User: The target is a DUF1642 domain-containing protein from Enterococcus.

Target sequence: MSKLKVGDNVFYKGDEGFIREVMIDGKEDFYRVDVSKKSIHYLYEDELDLITQKLNDNQKVVLEWLKLTAPTGKPMQVVFWMMNNVAWGHLDELRDPLLELTDDQQFEVLAAFAAWGLEQEETE

Starting binder: MSEEEKEREERLKELMEEFGEEFKELDEEYEEVIEAIKELMKEAKERGDEEAYKRYKKILRKRRKLFYSLFIMLSMKFLKALKKILS

This is the structural model for those sequences.
Amino acid sequence: MSKLKVGDNVFYKGDEGFIREVMIDGKEDFYRVDVSKKSIHYLYEDELDLITQKLNDNQKVVLEWLKLTAPTGKPMQVVFWMMNNVAWGHLDELRDPLLELTDDQQFEVLAAFAAWGLEQEETE
Amino acid sequence: MSEEEKEREERLKELMEEFGEEFKELDEEYEEVIEAIKELMKEAKERGDEEAYKRYKKILRKRRKLFYSLFIMLSMKFLKALKKILS
């Protein structure tokens, strides 16, 4: 596993963060991470994700909408609402990105959203 | 409204009713099960039973993962059906 460095982009529980400081705690690196410009977290490497480059532009548009729209602790409802709104002519900015996804790309978006939702619920 | 648009609207209404019910049932079962386990964890913590708390926490994590797997499967099925209507 490559070591993380200052300035690296990481994900923490579905939110984008930046490494601000690398510290050593015994044999493990320990990181100070700014998350979404709102909070500072002190985290080990196994608490961070580096999966930001797997999603294409269409997938990112859909995922970000889902994350912004999801009620706290209830991500299972928002996909229905998204697709219902698109079906009835709402959310024009999502129609093409959503309908252009392949089956694999759809699964990747849904899996990323589910992982985000699981992380949100575990921090309650 | 054209005959084609009317037919598509009817298919959309049927799809939304079917999947709306399925998503609602999944969400209701999820809330019921998860809240029950959370209550058990709260009770174990209040009485200081760390062993029980750890067992319930492990069960909670397994159940959340199960429900999110079901959610993904349902969402894939729904989106596939929707794209067929909108294509």

Reply: All structures and outcomes here are computed predictions, not measurements.

User: What does p.Ile72Ala do to the binder?

Reply: Ile72, in binder helix 2, touches target Phe107, Leu110 and Ala114. Predicted affinity decreases sharply, so the starting binder remains the template. Alanine reaches only Leu110, probably being too short to fill this hydrophobic patch.

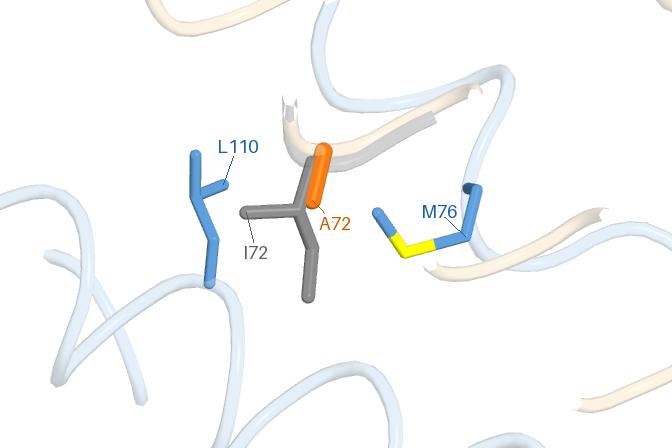
Binder p.Ile72Ala, with the old side chain gray, the new one orange, and target Met76 and Leu110 blue. Throughout, dashed lines are the polar contacts of just the one model drawn; the text goes by what most predictions agree on, which may be fewer bonds.

User: And p.Gly20Leu with p.Ile72Met?

Reply: Gly20, in binder helix 1, grazes target Phe80, while Ile72 covers that same patch. The design ranks about level with the template, which stays. Leucine meets Phe80, and methionine trades target Ala114 for Ala111, apparently preserving enough nonpolar bulk.

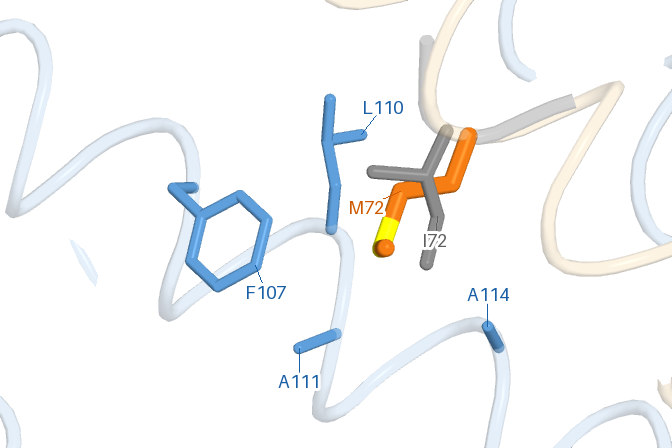
Binder p.Ile72Met beside target Phe107, Leu110, Ala111 and Ala114.

User: What about p.Phe19Asn with p.Phe67Leu?

Reply: These phenylalanines only brush target Phe80 and Met76, respectively. Predicted affinity hardly moves, and neither substitution is kept. Asparagine rests against Phe80 and leucine remains marginal, suggesting that neither ring is essential.

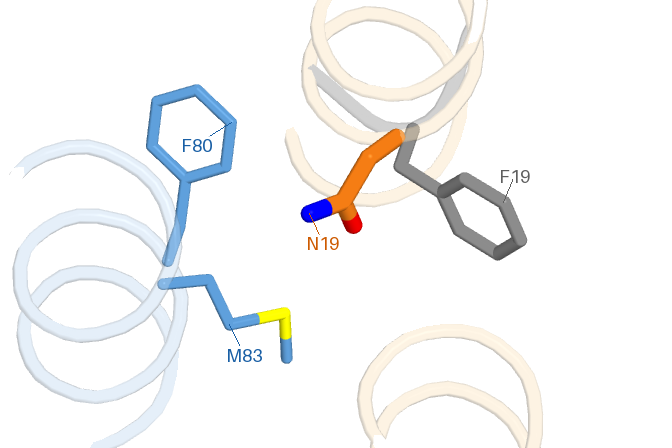
Binder p.Phe19Asn near target Phe80 and Met83.

User: How does p.Glu9Gly fare?

Reply: Glu9, early in binder helix 1, leans on target Trp88. Expected binding is similar, so the template stands. Glycine nearly loses that contact, which seems to contribute little.

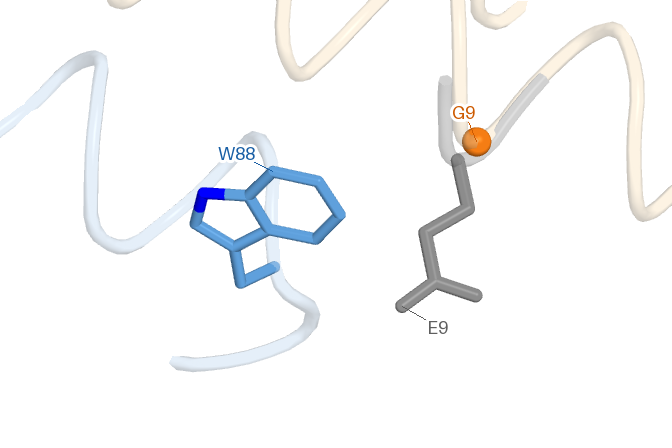
Binder p.Glu9Gly with target Trp88.

User: And p.Arg64Lys?

Reply: Arg64, in binder helix 2, forms a salt bridge with target Glu121. The design ranks about the same and is set aside. Lysine keeps the bridge and also touches target Leu118, so either positive side chain appears adequate.

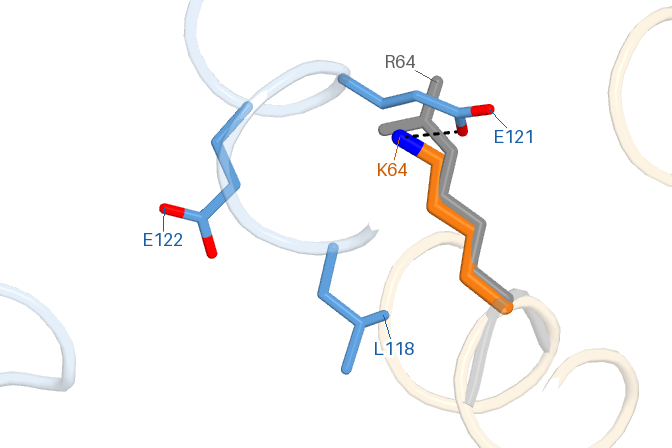
Binder p.Arg64Lys near target Leu118, Glu121 and Glu122.

User: What happens with p.Tyr68Phe plus p.Leu82Arg?

Reply: Binder Tyr68 nestles among target Pro75, Met76, Ala114, Gly117 and Leu118 and hydrogen-bonds to Glu121; binder Leu82 touches target Met83. This design is expected to be a much weaker binder and is dropped. Its placement is too uncertain to assign contacts. Losing the hydroxyl, putting a charge against methionine, or both could be responsible.

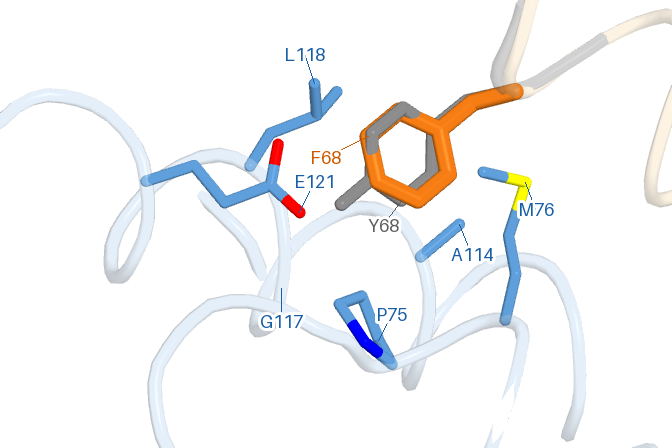
Binder p.Tyr68Phe with target Pro75, Met76, Ala114, Gly117, Leu118 and Glu121.

User: And p.Phe23Leu with p.Leu79Glu?

Reply: Binder Phe23 contacts target Phe80, and binder Leu79 contacts target Met83, Leu98 and Gln106. The prediction is roughly a tie, leaving the template unchanged. The new leucine adds target Met76, while glutamate loses Leu98. Glutamate's methylene groups may partly stand in for leucine.

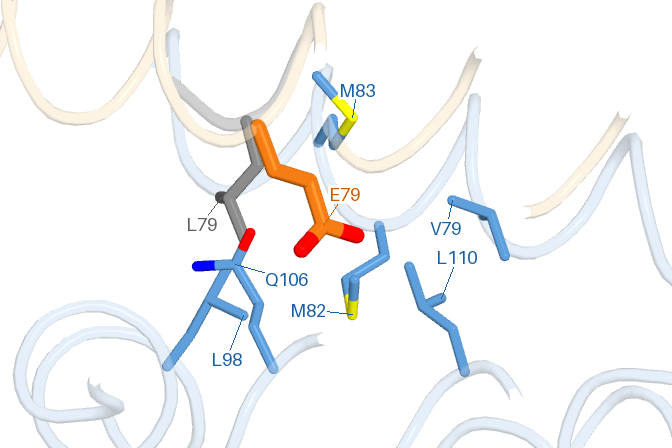
Binder p.Leu79Glu among target Met83, Leu98, Gln106 and Leu110.

User: What does p.Tyr68Leu do?

Reply: The binder's tyrosine spans target residues from Pro75 and Met76 across to Glu121. The design ranks far lower and is discarded. Leucine retains only target Ala114 and Leu118, suggesting that hydrophobicity cannot replace the ring's reach and hydrogen bond.

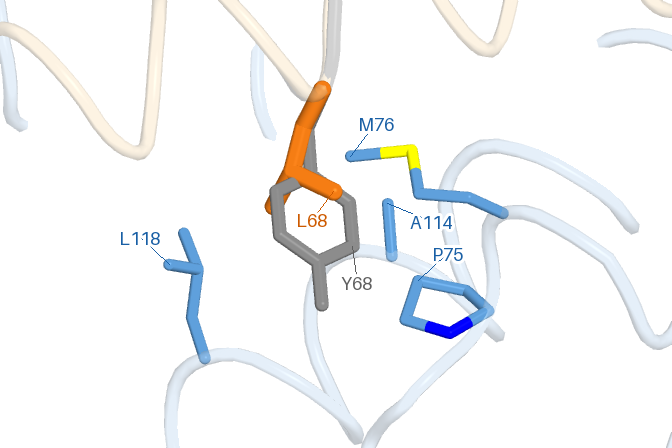
Binder p.Tyr68Leu beside target Pro75, Met76, Ala114 and Leu118.

User: How about p.Leu12Phe with p.Met76Ile?

Reply: Binder Leu12 touches target Ala87 and Trp88; the binder's Met76 lies against target Asp103, Gln106, Phe107 and Leu110. The pair is predicted to diminish binding greatly and is not kept. Phenylalanine holds both partners, but isoleucine holds only Phe107. The shorter, branched isoleucine is the likelier cause, though neither substitution is tested alone.

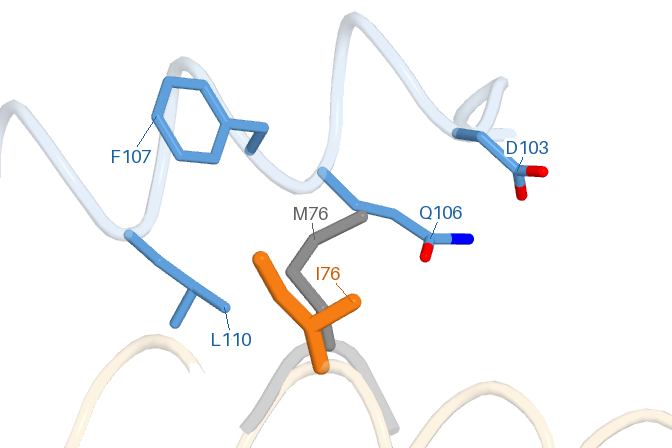
Binder p.Met76Ile with target Asp103, Gln106, Phe107 and Leu110.

User: And p.Lys38Arg together with p.Tyr68Leu?

Reply: Binder Lys38 forms a salt bridge with target Glu124, and Tyr68 has the broad footprint already described. The design comes out behind the template in the prediction and is dropped. Arginine loses the bridge, and leucine again reaches only target Ala114 and Leu118. The missing tyrosine probably dominates; the contacts don't explain why this loss is milder.

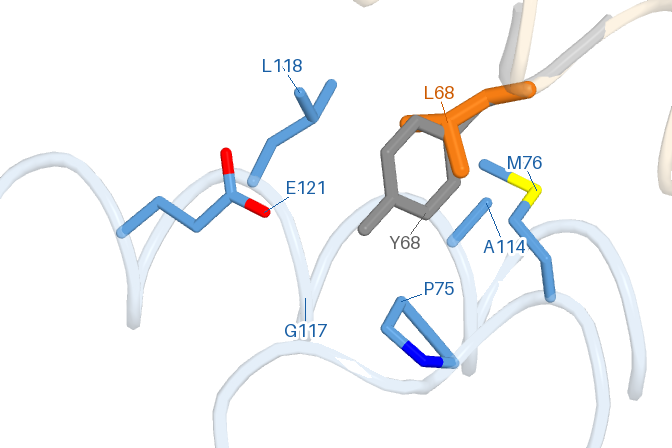
Binder p.Tyr68Leu amid target Pro75, Met76, Ala114, Gly117, Leu118 and Glu121.

User: What about p.Lys13Glu with p.Phe71Leu?

Reply: Binder Lys13 rests on target Trp88, and binder Phe71 on target Pro75, Met76, Val79 and Phe113. Predicted affinity increases, and this design becomes the template. Glutamate still touches Trp88, leucine keeps just Met76 and Phe113, and binder Asp27 gains target Lys74. Leucine may fit more comfortably, but neither substitution can be credited separately.

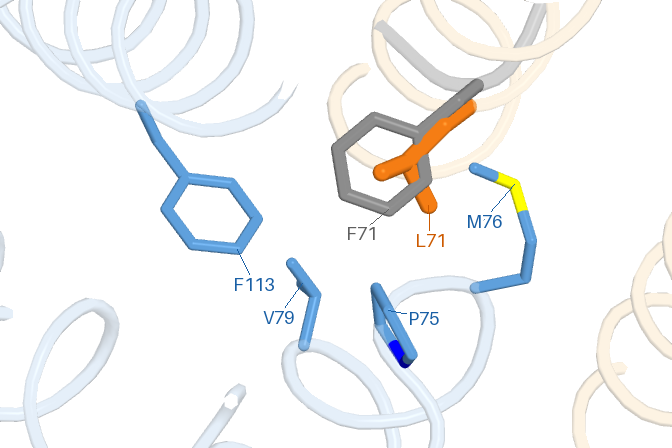
Binder p.Phe71Leu among target Pro75, Met76, Val79 and Phe113.

User: How does p.Asp27Ser fare?

Reply: Asp27, in binder helix 1, now touches target Met76 and Gln77 and forms a salt bridge with Lys74. The design ranks alongside the new template without replacing it. Serine keeps only Gln77, while binder Glu31 settles against Lys74, perhaps compensating.

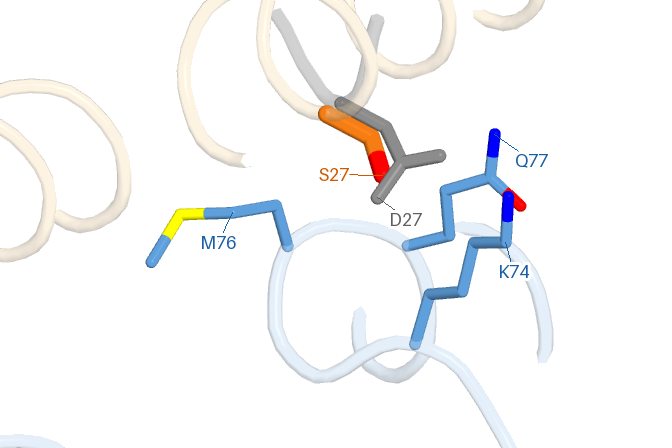
Binder p.Asp27Ser near target Lys74, Met76 and Gln77.

User: And p.Met16Phe?

Reply: Met16, in binder helix 1, contacts target Phe80 and Asn84. The substitution is predicted to diminish binding, so methionine stays. The ring adds target Met83 and Ala87, but binder Glu31 loses its salt bridge to target Lys74. Rigid bulk here may disturb the fit elsewhere.

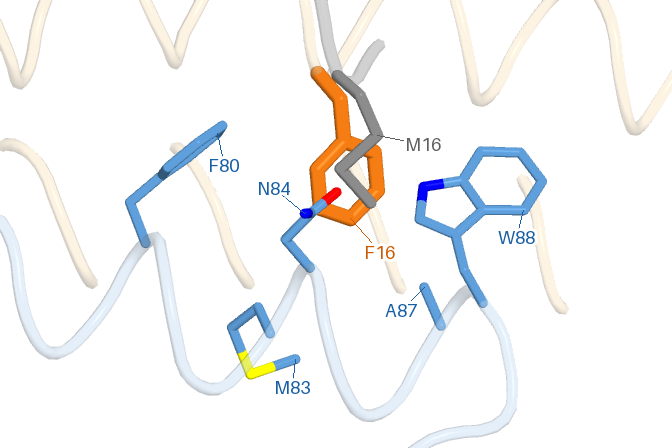
Binder p.Met16Phe beside target Phe80, Met83, Asn84, Ala87 and Trp88.

User: What does p.Arg61Gln do?

Reply: Arg61, in binder helix 2, makes a salt bridge with target Glu122. Predicted affinity is essentially unchanged, and the template stands. Glutamine scarcely reaches Glu122, so this bridge looks dispensable.

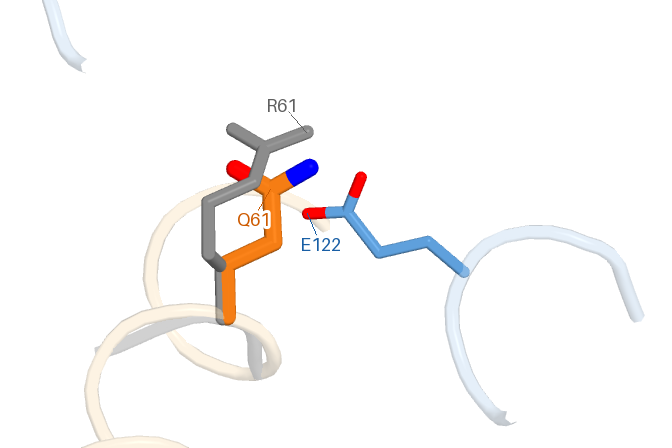
Binder p.Arg61Gln with target Glu122.

User: How about p.Leu79Trp?

Reply: In the current template, Leu79 of helix 2 touches target Met83 and Gln106. The design is expected to be a stronger binder and becomes the template. Tryptophan keeps both partners, adds target Leu98, Leu101 and Leu110, and hydrogen-bonds to the Leu98 backbone. It probably fills room that leucine underuses, which would also fit the earlier tolerance of glutamate.

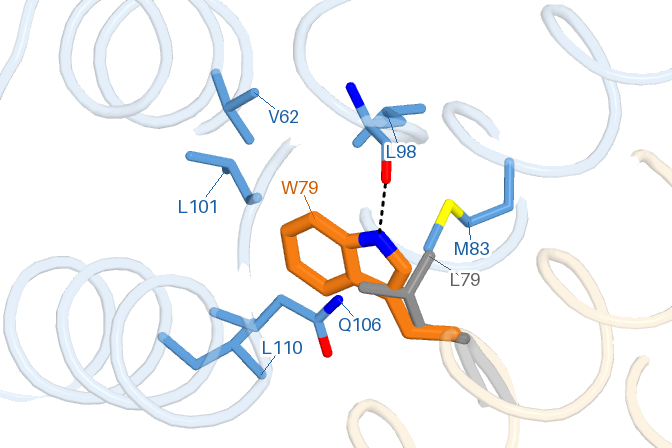
Binder p.Leu79Trp among target Met83, Leu98, Leu101, Gln106 and Leu110.

User: And p.Gly20Ile with p.Leu86Ala?

Reply: Binder Gly20 skims target Phe80, and binder Leu86 touches target Leu99. The design comes out far behind in the prediction and is discarded. Isoleucine meets target Phe80 and Trp81, alanine finds no stable partner, and the binder shifts position. Crowding by the β-branched isoleucine or loss of the Leu99 contact could explain it; bulk alone seems insufficient, since an earlier design tolerates leucine at position 20.

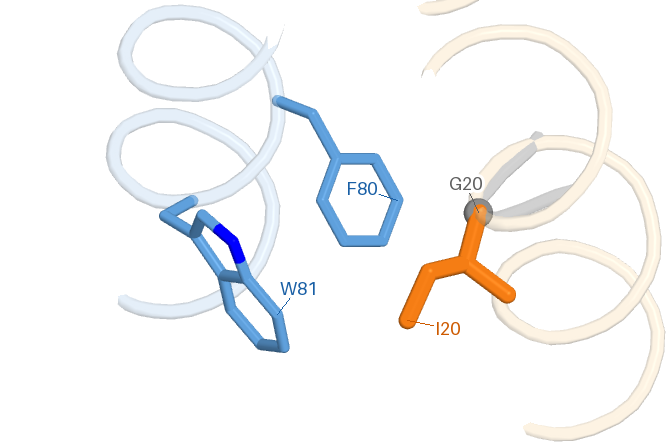
Binder p.Gly20Ile beside target Phe80 and Trp81.

User: Which design is best overall?

Reply: The one carrying p.Lys13Glu, p.Phe71Leu and p.Leu79Trp ranks far higher than the start and has a confidently predicted interface.

Its sequence: MSEEEKEREERLEELMEEFGEEFKELDEEYEEVIEAIKELMKEAKERGDEEAYKRYKKILRKRRKLFYSLLIMLSMKFWKALKKILS

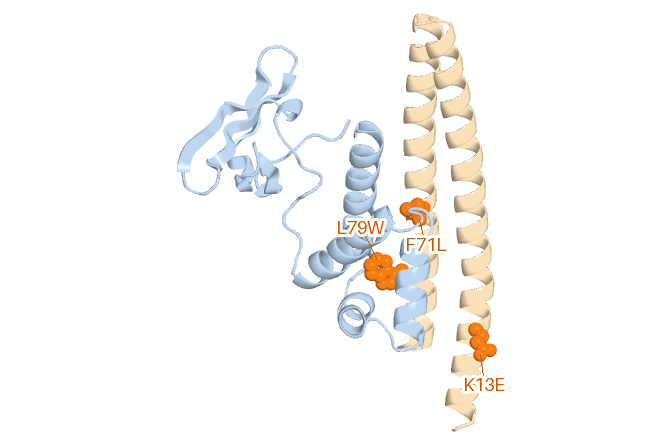
The whole complex, target pale blue and binder pale orange, with p.Lys13Glu, p.Phe71Leu and p.Leu79Trp as orange spheres.

User: What does this target want from a binder?

Reply: The predictions favor a well-filled, largely hydrophobic face on binder helix 2. Single substitutions support three anchors: tyrosine at 68, hydrogen-bonding to target Glu121; a sizeable nonpolar side chain at 72, against target Phe107 and Leu110; and tryptophan at 79, reaching the backbone of target Leu98. Paired substitutions suggest, less firmly, keeping binder Met76, Leu82 and Leu86, and combining Glu13 with Leu71.

The binder's charged positions 9, 27, 61 and 64 each tolerate the substitution tried. The predictions argue against trimming binder Tyr68 to leucine or Ile72 to alanine, and against phenylalanine at 16, where extra contacts still come with weaker expected binding.